Student: How can a binder grip a surface that mixes oily patches with charges of both signs? The target is a lipoprotein from Taibaiella, and the binder is a nanobody.

Target: MLNVKGSFIVFVAALSLASCQPTKDDYRKDFVKGCVNRYAKDSSVASVPGRKLVEEYCNCVGDNLNAQMDASQWRTFNKSDDTSMSKYQSYIRPCREDFERKKVLLPRE

Starting nanobody: QVQLQESGGGLVQAGGSLRVSCAASGRNASRYNMAWFRQAPGKEREFLAAMDRLLFTKYGDSVRGRFTISRDYAKNSVDLQLDGLRPEDTAVYYCAAASPGASLSDISEYDYWGQGTQVTVSS

Tutor: It has to cover aromatic and aliphatic side chains on the target's helices while accommodating nearby arginines and an aspartate-rich loop. Every structure and outcome we discuss is computed, not measured. Numbering runs sequentially along each chain, not by an antibody scheme. All mutations are in the binder, and each round is compared with the baseline, the best design so far.

Student: Is aspartate 52 to valine, with leucine 55 to tryptophan, likely to strengthen binding?

Tutor: No, it probably weakens it greatly. In CDR2, Asp52 forms a salt bridge with target Arg38 and a hydrogen bond to target Tyr39, while Leu55 rests against target Ile92, Arg93 and Arg96. The variant has no reliable pose. Lost charge, added bulk or both could be responsible.

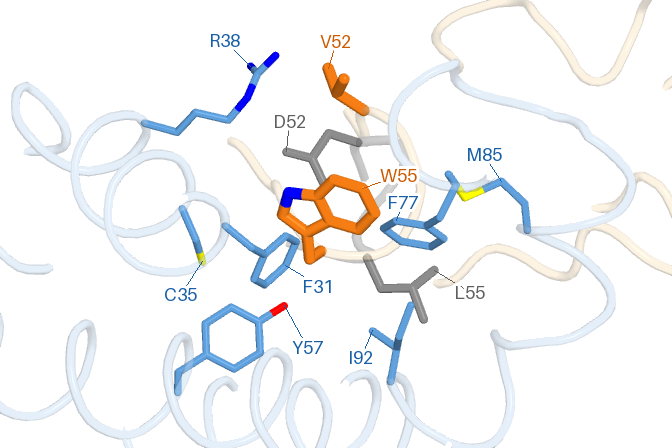
Aspartate 52 to valine and leucine 55 to tryptophan near target Phe31, Arg38 and Ile92, with old side chains gray, new ones orange and target residues blue. Each close-up shows one of several predicted models, with close polar atoms joined by dashes; some don't hold up in repeat predictions, and the text doesn't count them.

Student: Does leucine 54 to isoleucine, with leucine 55 to tyrosine, bind better or worse?

Tutor: Neither; the prediction is about the same. Ile54 keeps the leucine's packing on target Phe31 and Phe77, and Tyr55 moves over to target Phe31, Cys35, Arg38 and Tyr57. Asp52 loses target Tyr39, so gains may offset losses.

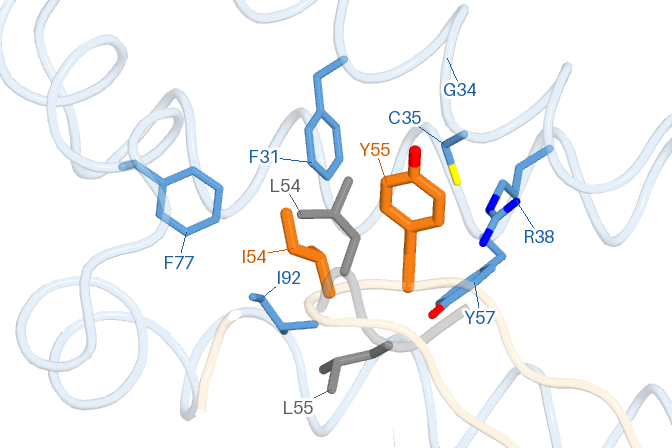
Leucine 54 to isoleucine and leucine 55 to tyrosine near target Phe31, Cys35 and Tyr57, with the old binder laid onto the new pose.

Student: What is the verdict on leucine 55 to alanine: tighter, looser or the same?

Tutor: Looser, by prediction. Alanine still touches target Arg96 but gives up Ile92 and Arg93, and binder Met51 and Phe56 also lose contacts. Thinner packing may be the cost in this setting.

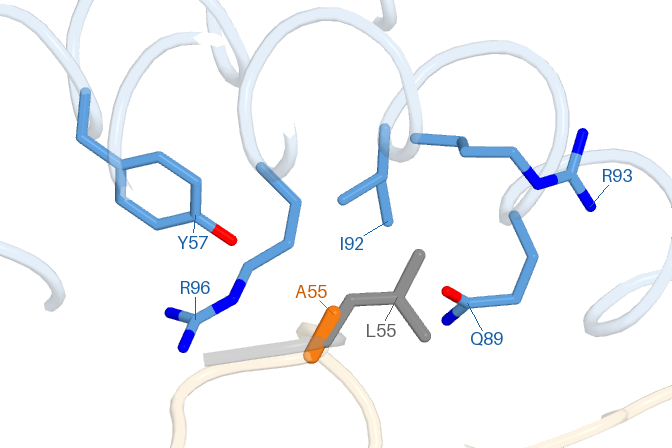
Leucine 55 to alanine beside target Ile92, Arg93 and Arg96.

Student: Which binds more strongly, the baseline or arginine 27 to histidine with leucine 54 to proline?

Tutor: Neither; they look equivalent in the model. Position 27, in CDR1, goes from grazing target Asp82 to no lasting contact. The pose shifts, and Pro54 trades target Phe31 and Phe77 for Met85 and Ile92, perhaps an equally useful oily surface.

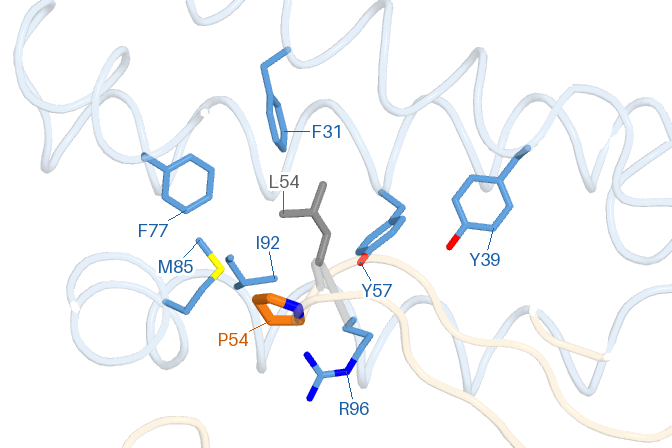
Leucine 54 to proline among target Phe31, Phe77, Met85 and Ile92.

Student: How does arginine 53 to aspartate stack up?

Tutor: Ahead in predicted binding, so it becomes the baseline. The arginine hydrogen-bonds to target Ser80 and the Phe77 backbone; the aspartate instead forms a salt bridge with target Arg38. A second acid beside that positive charge plausibly helps. Binder Ser30 also gains contact with target Met85.

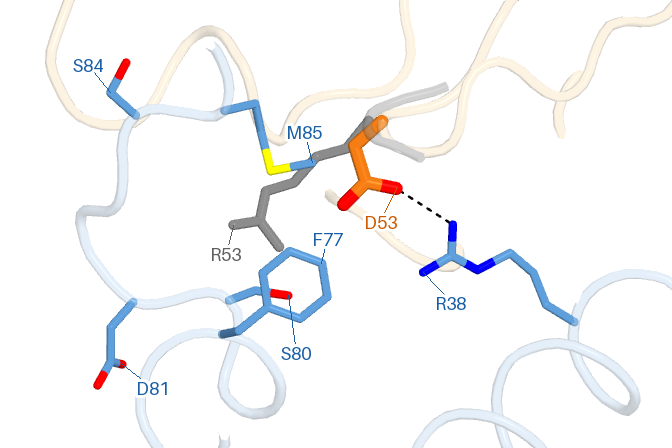
Arginine 53 to aspartate with target Arg38, Phe77 and Ser80.

Student: With leucine 54 to alanine and threonine 57 to phenylalanine, does the binder become less sticky?

Tutor: Yes, far less, the model suggests, and no dependable pose emerges. The baseline's Leu54 lies against target Phe31 and Arg38, and Thr57 hydrogen-bonds to target Glu100. Both side chains change, so this round alone cannot assign blame.

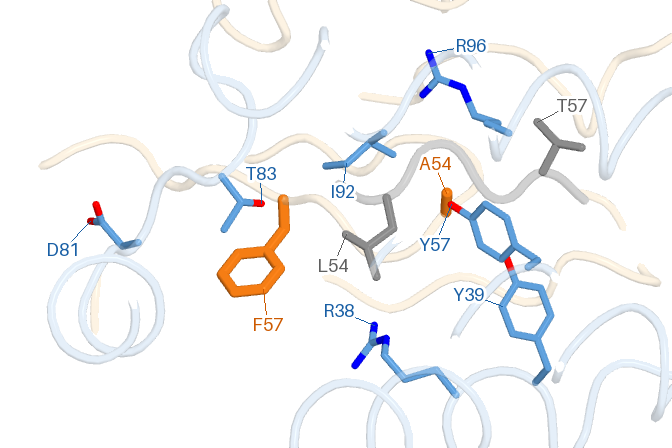
Leucine 54 to alanine and threonine 57 to phenylalanine near target Arg38, Tyr39 and Arg96.

Student: Is asparagine 28 to aspartate likely to strengthen binding?

Tutor: No, it probably weakens it. Asn28 in CDR1 hydrogen-bonds to the backbone of target Ser80. Aspartate finds other backbone partners in that loop, but sits close to target Asp81 and Asp82, which presumably repel it.

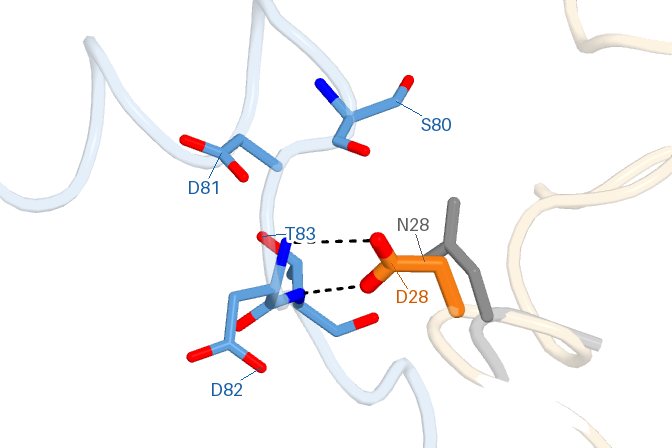
Asparagine 28 to aspartate beside target Ser80, Asp81, Asp82 and Thr83.

Student: Is leucine 54 to alanine alone better or worse?

Tutor: Much worse in predicted binding, with no trustworthy pose, so this mutation suffices without the phenylalanine. A methyl group probably cannot replace the leucine's packing on target Phe31 and Arg38. Isoleucine and proline, tolerated in earlier pairs, both offer more nonpolar surface.

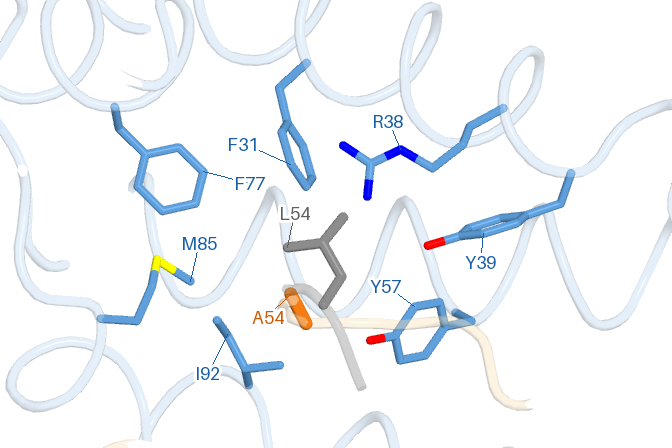
Leucine 54 to alanine near target Phe31, Arg38 and Phe77, with the variant laid onto the earlier design's pose.

Student: Your verdict on arginine 27 to histidine with leucine 55 to glutamate?

Tutor: The same binding is expected. Position 27 hardly engages the target either way. Glu55 forms salt bridges with target Arg93 and Arg96 but loses the leucine's contact with Ile92. Such exposed charge pairs may only just repay the lost packing and displaced water.

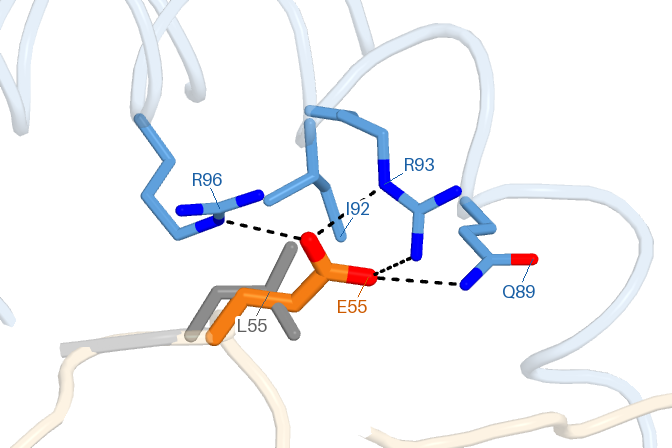
Leucine 55 to glutamate with target Ile92, Arg93 and Arg96.

Student: How would you rank phenylalanine 56 to serine, with threonine 57 to isoleucine, against the baseline?

Tutor: Their predicted binding looks equivalent. The ring's packing on target Tyr39, Asp42 and Phe99 gives way to serine hydrogen bonds with target Tyr39 and Arg96. Ile57 drops the bond to target Glu100, which therefore seems dispensable.

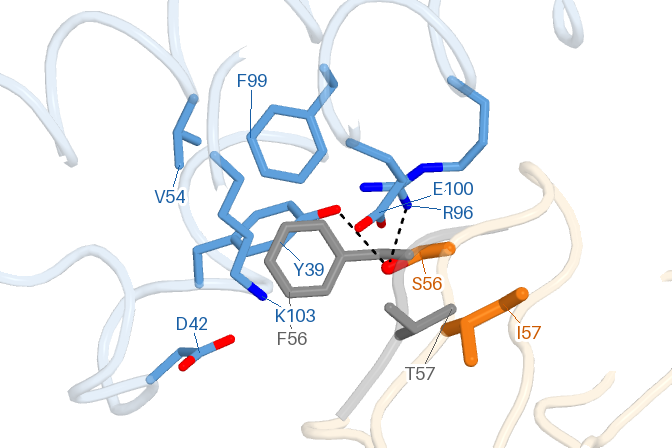
Phenylalanine 56 to serine and threonine 57 to isoleucine near target Tyr39, Arg96, Phe99 and Glu100.

Student: How does arginine 27 to asparagine, with arginine 31 to asparagine, compare?

Tutor: Far behind in the predictions, without a credible pose. Arg27 has no stable contact in this baseline, but Arg31 in CDR1 hydrogen-bonds to target Ser80 and the Phe77 backbone and lies against Met85, much as Arg53 does in the starting design. Losing Arg31 is the likelier cause, though it isn't isolated.

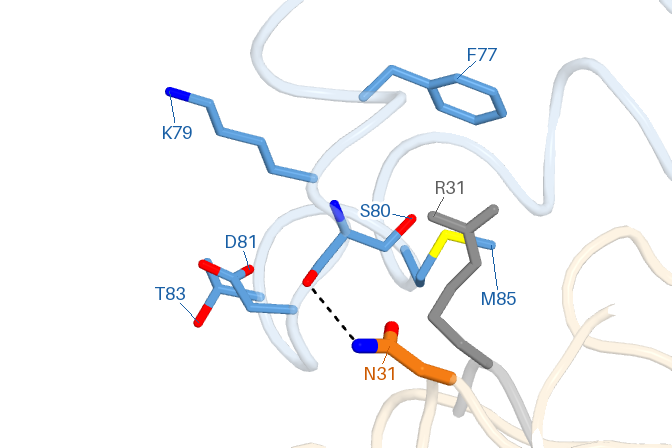
Arginine 31 to asparagine near target Phe77, Ser80 and Met85.

Student: Do leucine 55 to alanine and threonine 57 to alanine make it less sticky?

Tutor: No, it is predicted to be stickier, and both carry forward. Ala55 keeps a backbone hydrogen bond to target Arg96 but sheds the leucine's packing, and Ala57 loses target Glu100. The contacts don't explain the gain. Ala55 alone sets back the starting design, so its partner or the Asp53 background may matter.

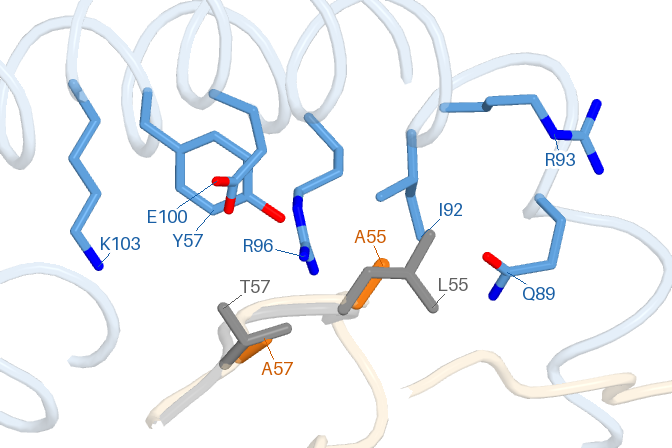
Leucine 55 to alanine and threonine 57 to alanine near target Ile92, Arg96 and Glu100.

Student: Is aspartate 52 to glutamate likely to strengthen binding?

Tutor: No, it probably weakens it sharply, and no convincing pose remains. The charge is unchanged, so the extra methylene may spoil the fit that lets aspartate engage target Arg38 and Tyr39 together.

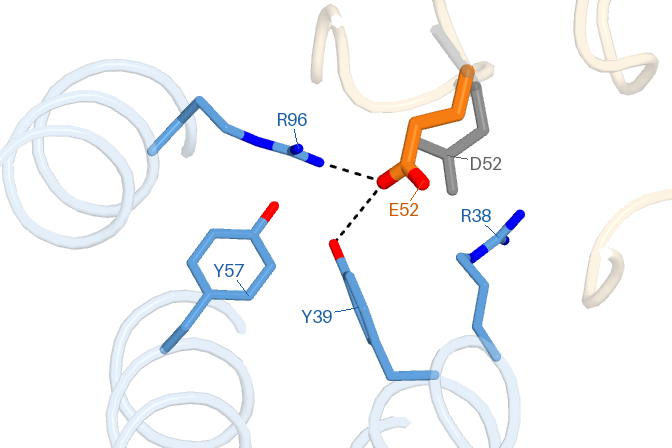
Aspartate 52 to glutamate beside target Arg38 and Tyr39.

Student: Better or worse with serine 30 to glutamine and arginine 31 to histidine?

Tutor: Far worse by prediction, with the pose again uncertain. Ser30 hydrogen-bonds to the backbone of target Thr83 and Met85, and Arg31 reaches target Phe77 and Ser80. Glutamine may crowd the loop, or histidine may fall short; the pair can't tell us which.

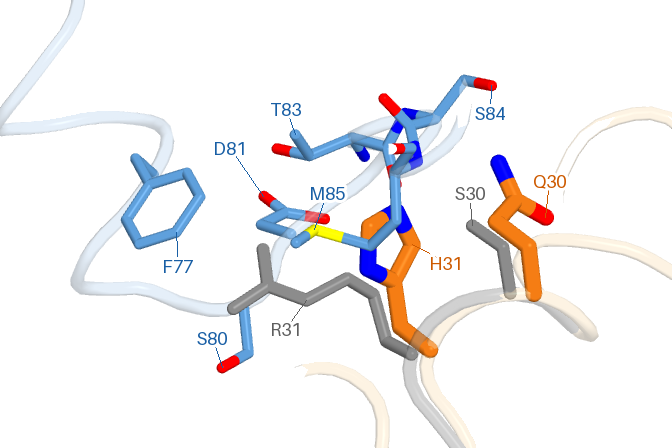
Serine 30 to glutamine and arginine 31 to histidine near target Ser80, Thr83 and Met85, with the variant laid onto the earlier design's pose.

Student: Tighter, looser or the same for asparagine 28 to aspartate with methionine 51 to isoleucine?

Tutor: Much looser, as modelled. Asp28 loses the asparagine's backbone bond to target Ser80 and again faces Asp81 and Asp82, while binder Arg27 loses the salt bridge it has with target Asp81 in this baseline. Neither residue at 51 keeps a target contact, although isoleucine could act indirectly.

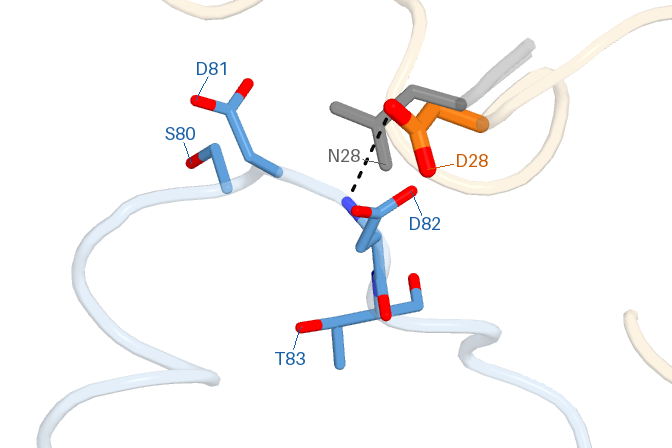
Asparagine 28 to aspartate at the target loop of Ser80, Asp81, Asp82 and Thr83.

Student: Which binds more strongly, the baseline or phenylalanine 56 to tyrosine with leucine 104 to phenylalanine?

Tutor: The variant appears stronger in the model and becomes the baseline. Tyr56 keeps the ring against target Tyr39 and Phe99, adds packing on target Tyr57, and hydrogen-bonds to target Asp42. In CDR3, Phe104 reaches target Tyr39, where leucine has no lasting contact. Either or both could supply the gain.

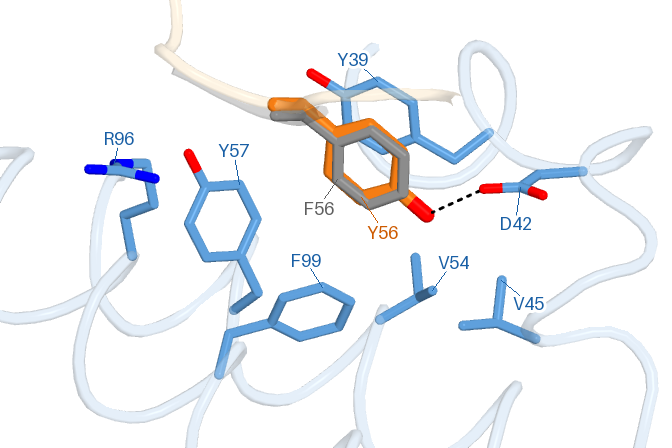
Phenylalanine 56 to tyrosine among target Tyr39, Asp42, Tyr57 and Phe99.

Student: Which design is best overall?

Tutor: That one, carrying Asp53, Ala55, Tyr56, Ala57 and Phe104. Its modelled interface is confident, and its predicted binding is far better than the start's.

Final nanobody: QVQLQESGGGLVQAGGSLRVSCAASGRNASRYNMAWFRQAPGKEREFLAAMDDLAYAKYGDSVRGRFTISRDYAKNSVDLQLDGLRPEDTAVYYCAAASPGASFSDISEYDYWGQGTQVTVSS

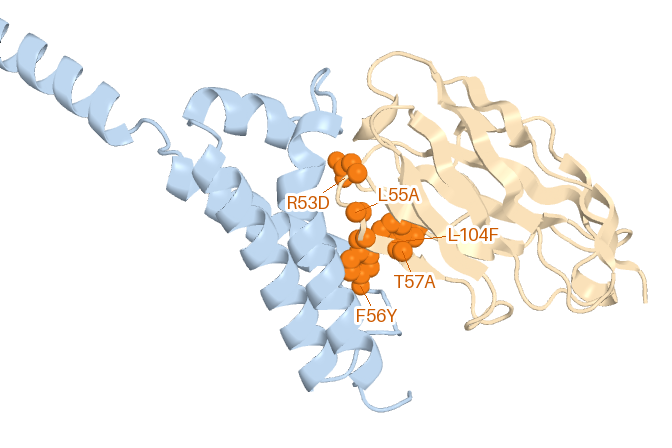
The final complex, with the target pale blue, the binder pale orange and side chains that differ from the start as orange spheres.

Student: So what does this target want from a binder?

Tutor: The predictions favor aspartates at binder positions 52 and 53 facing target Arg38, and a nonpolar side chain larger than alanine at 54, near target Phe31. At the target's acidic loop they favor neutral Asn28, with Ser30 and Arg31 retained, although those two only change in pairs. Tyr56 and Phe104 together suit the surface around target Tyr39. Positions 55 and 57 are more permissive, with alanines favored as a pair in the Asp53 background. The predictions argue against lengthening Asp52, trimming Leu54 to alanine, or placing a negative charge at 28.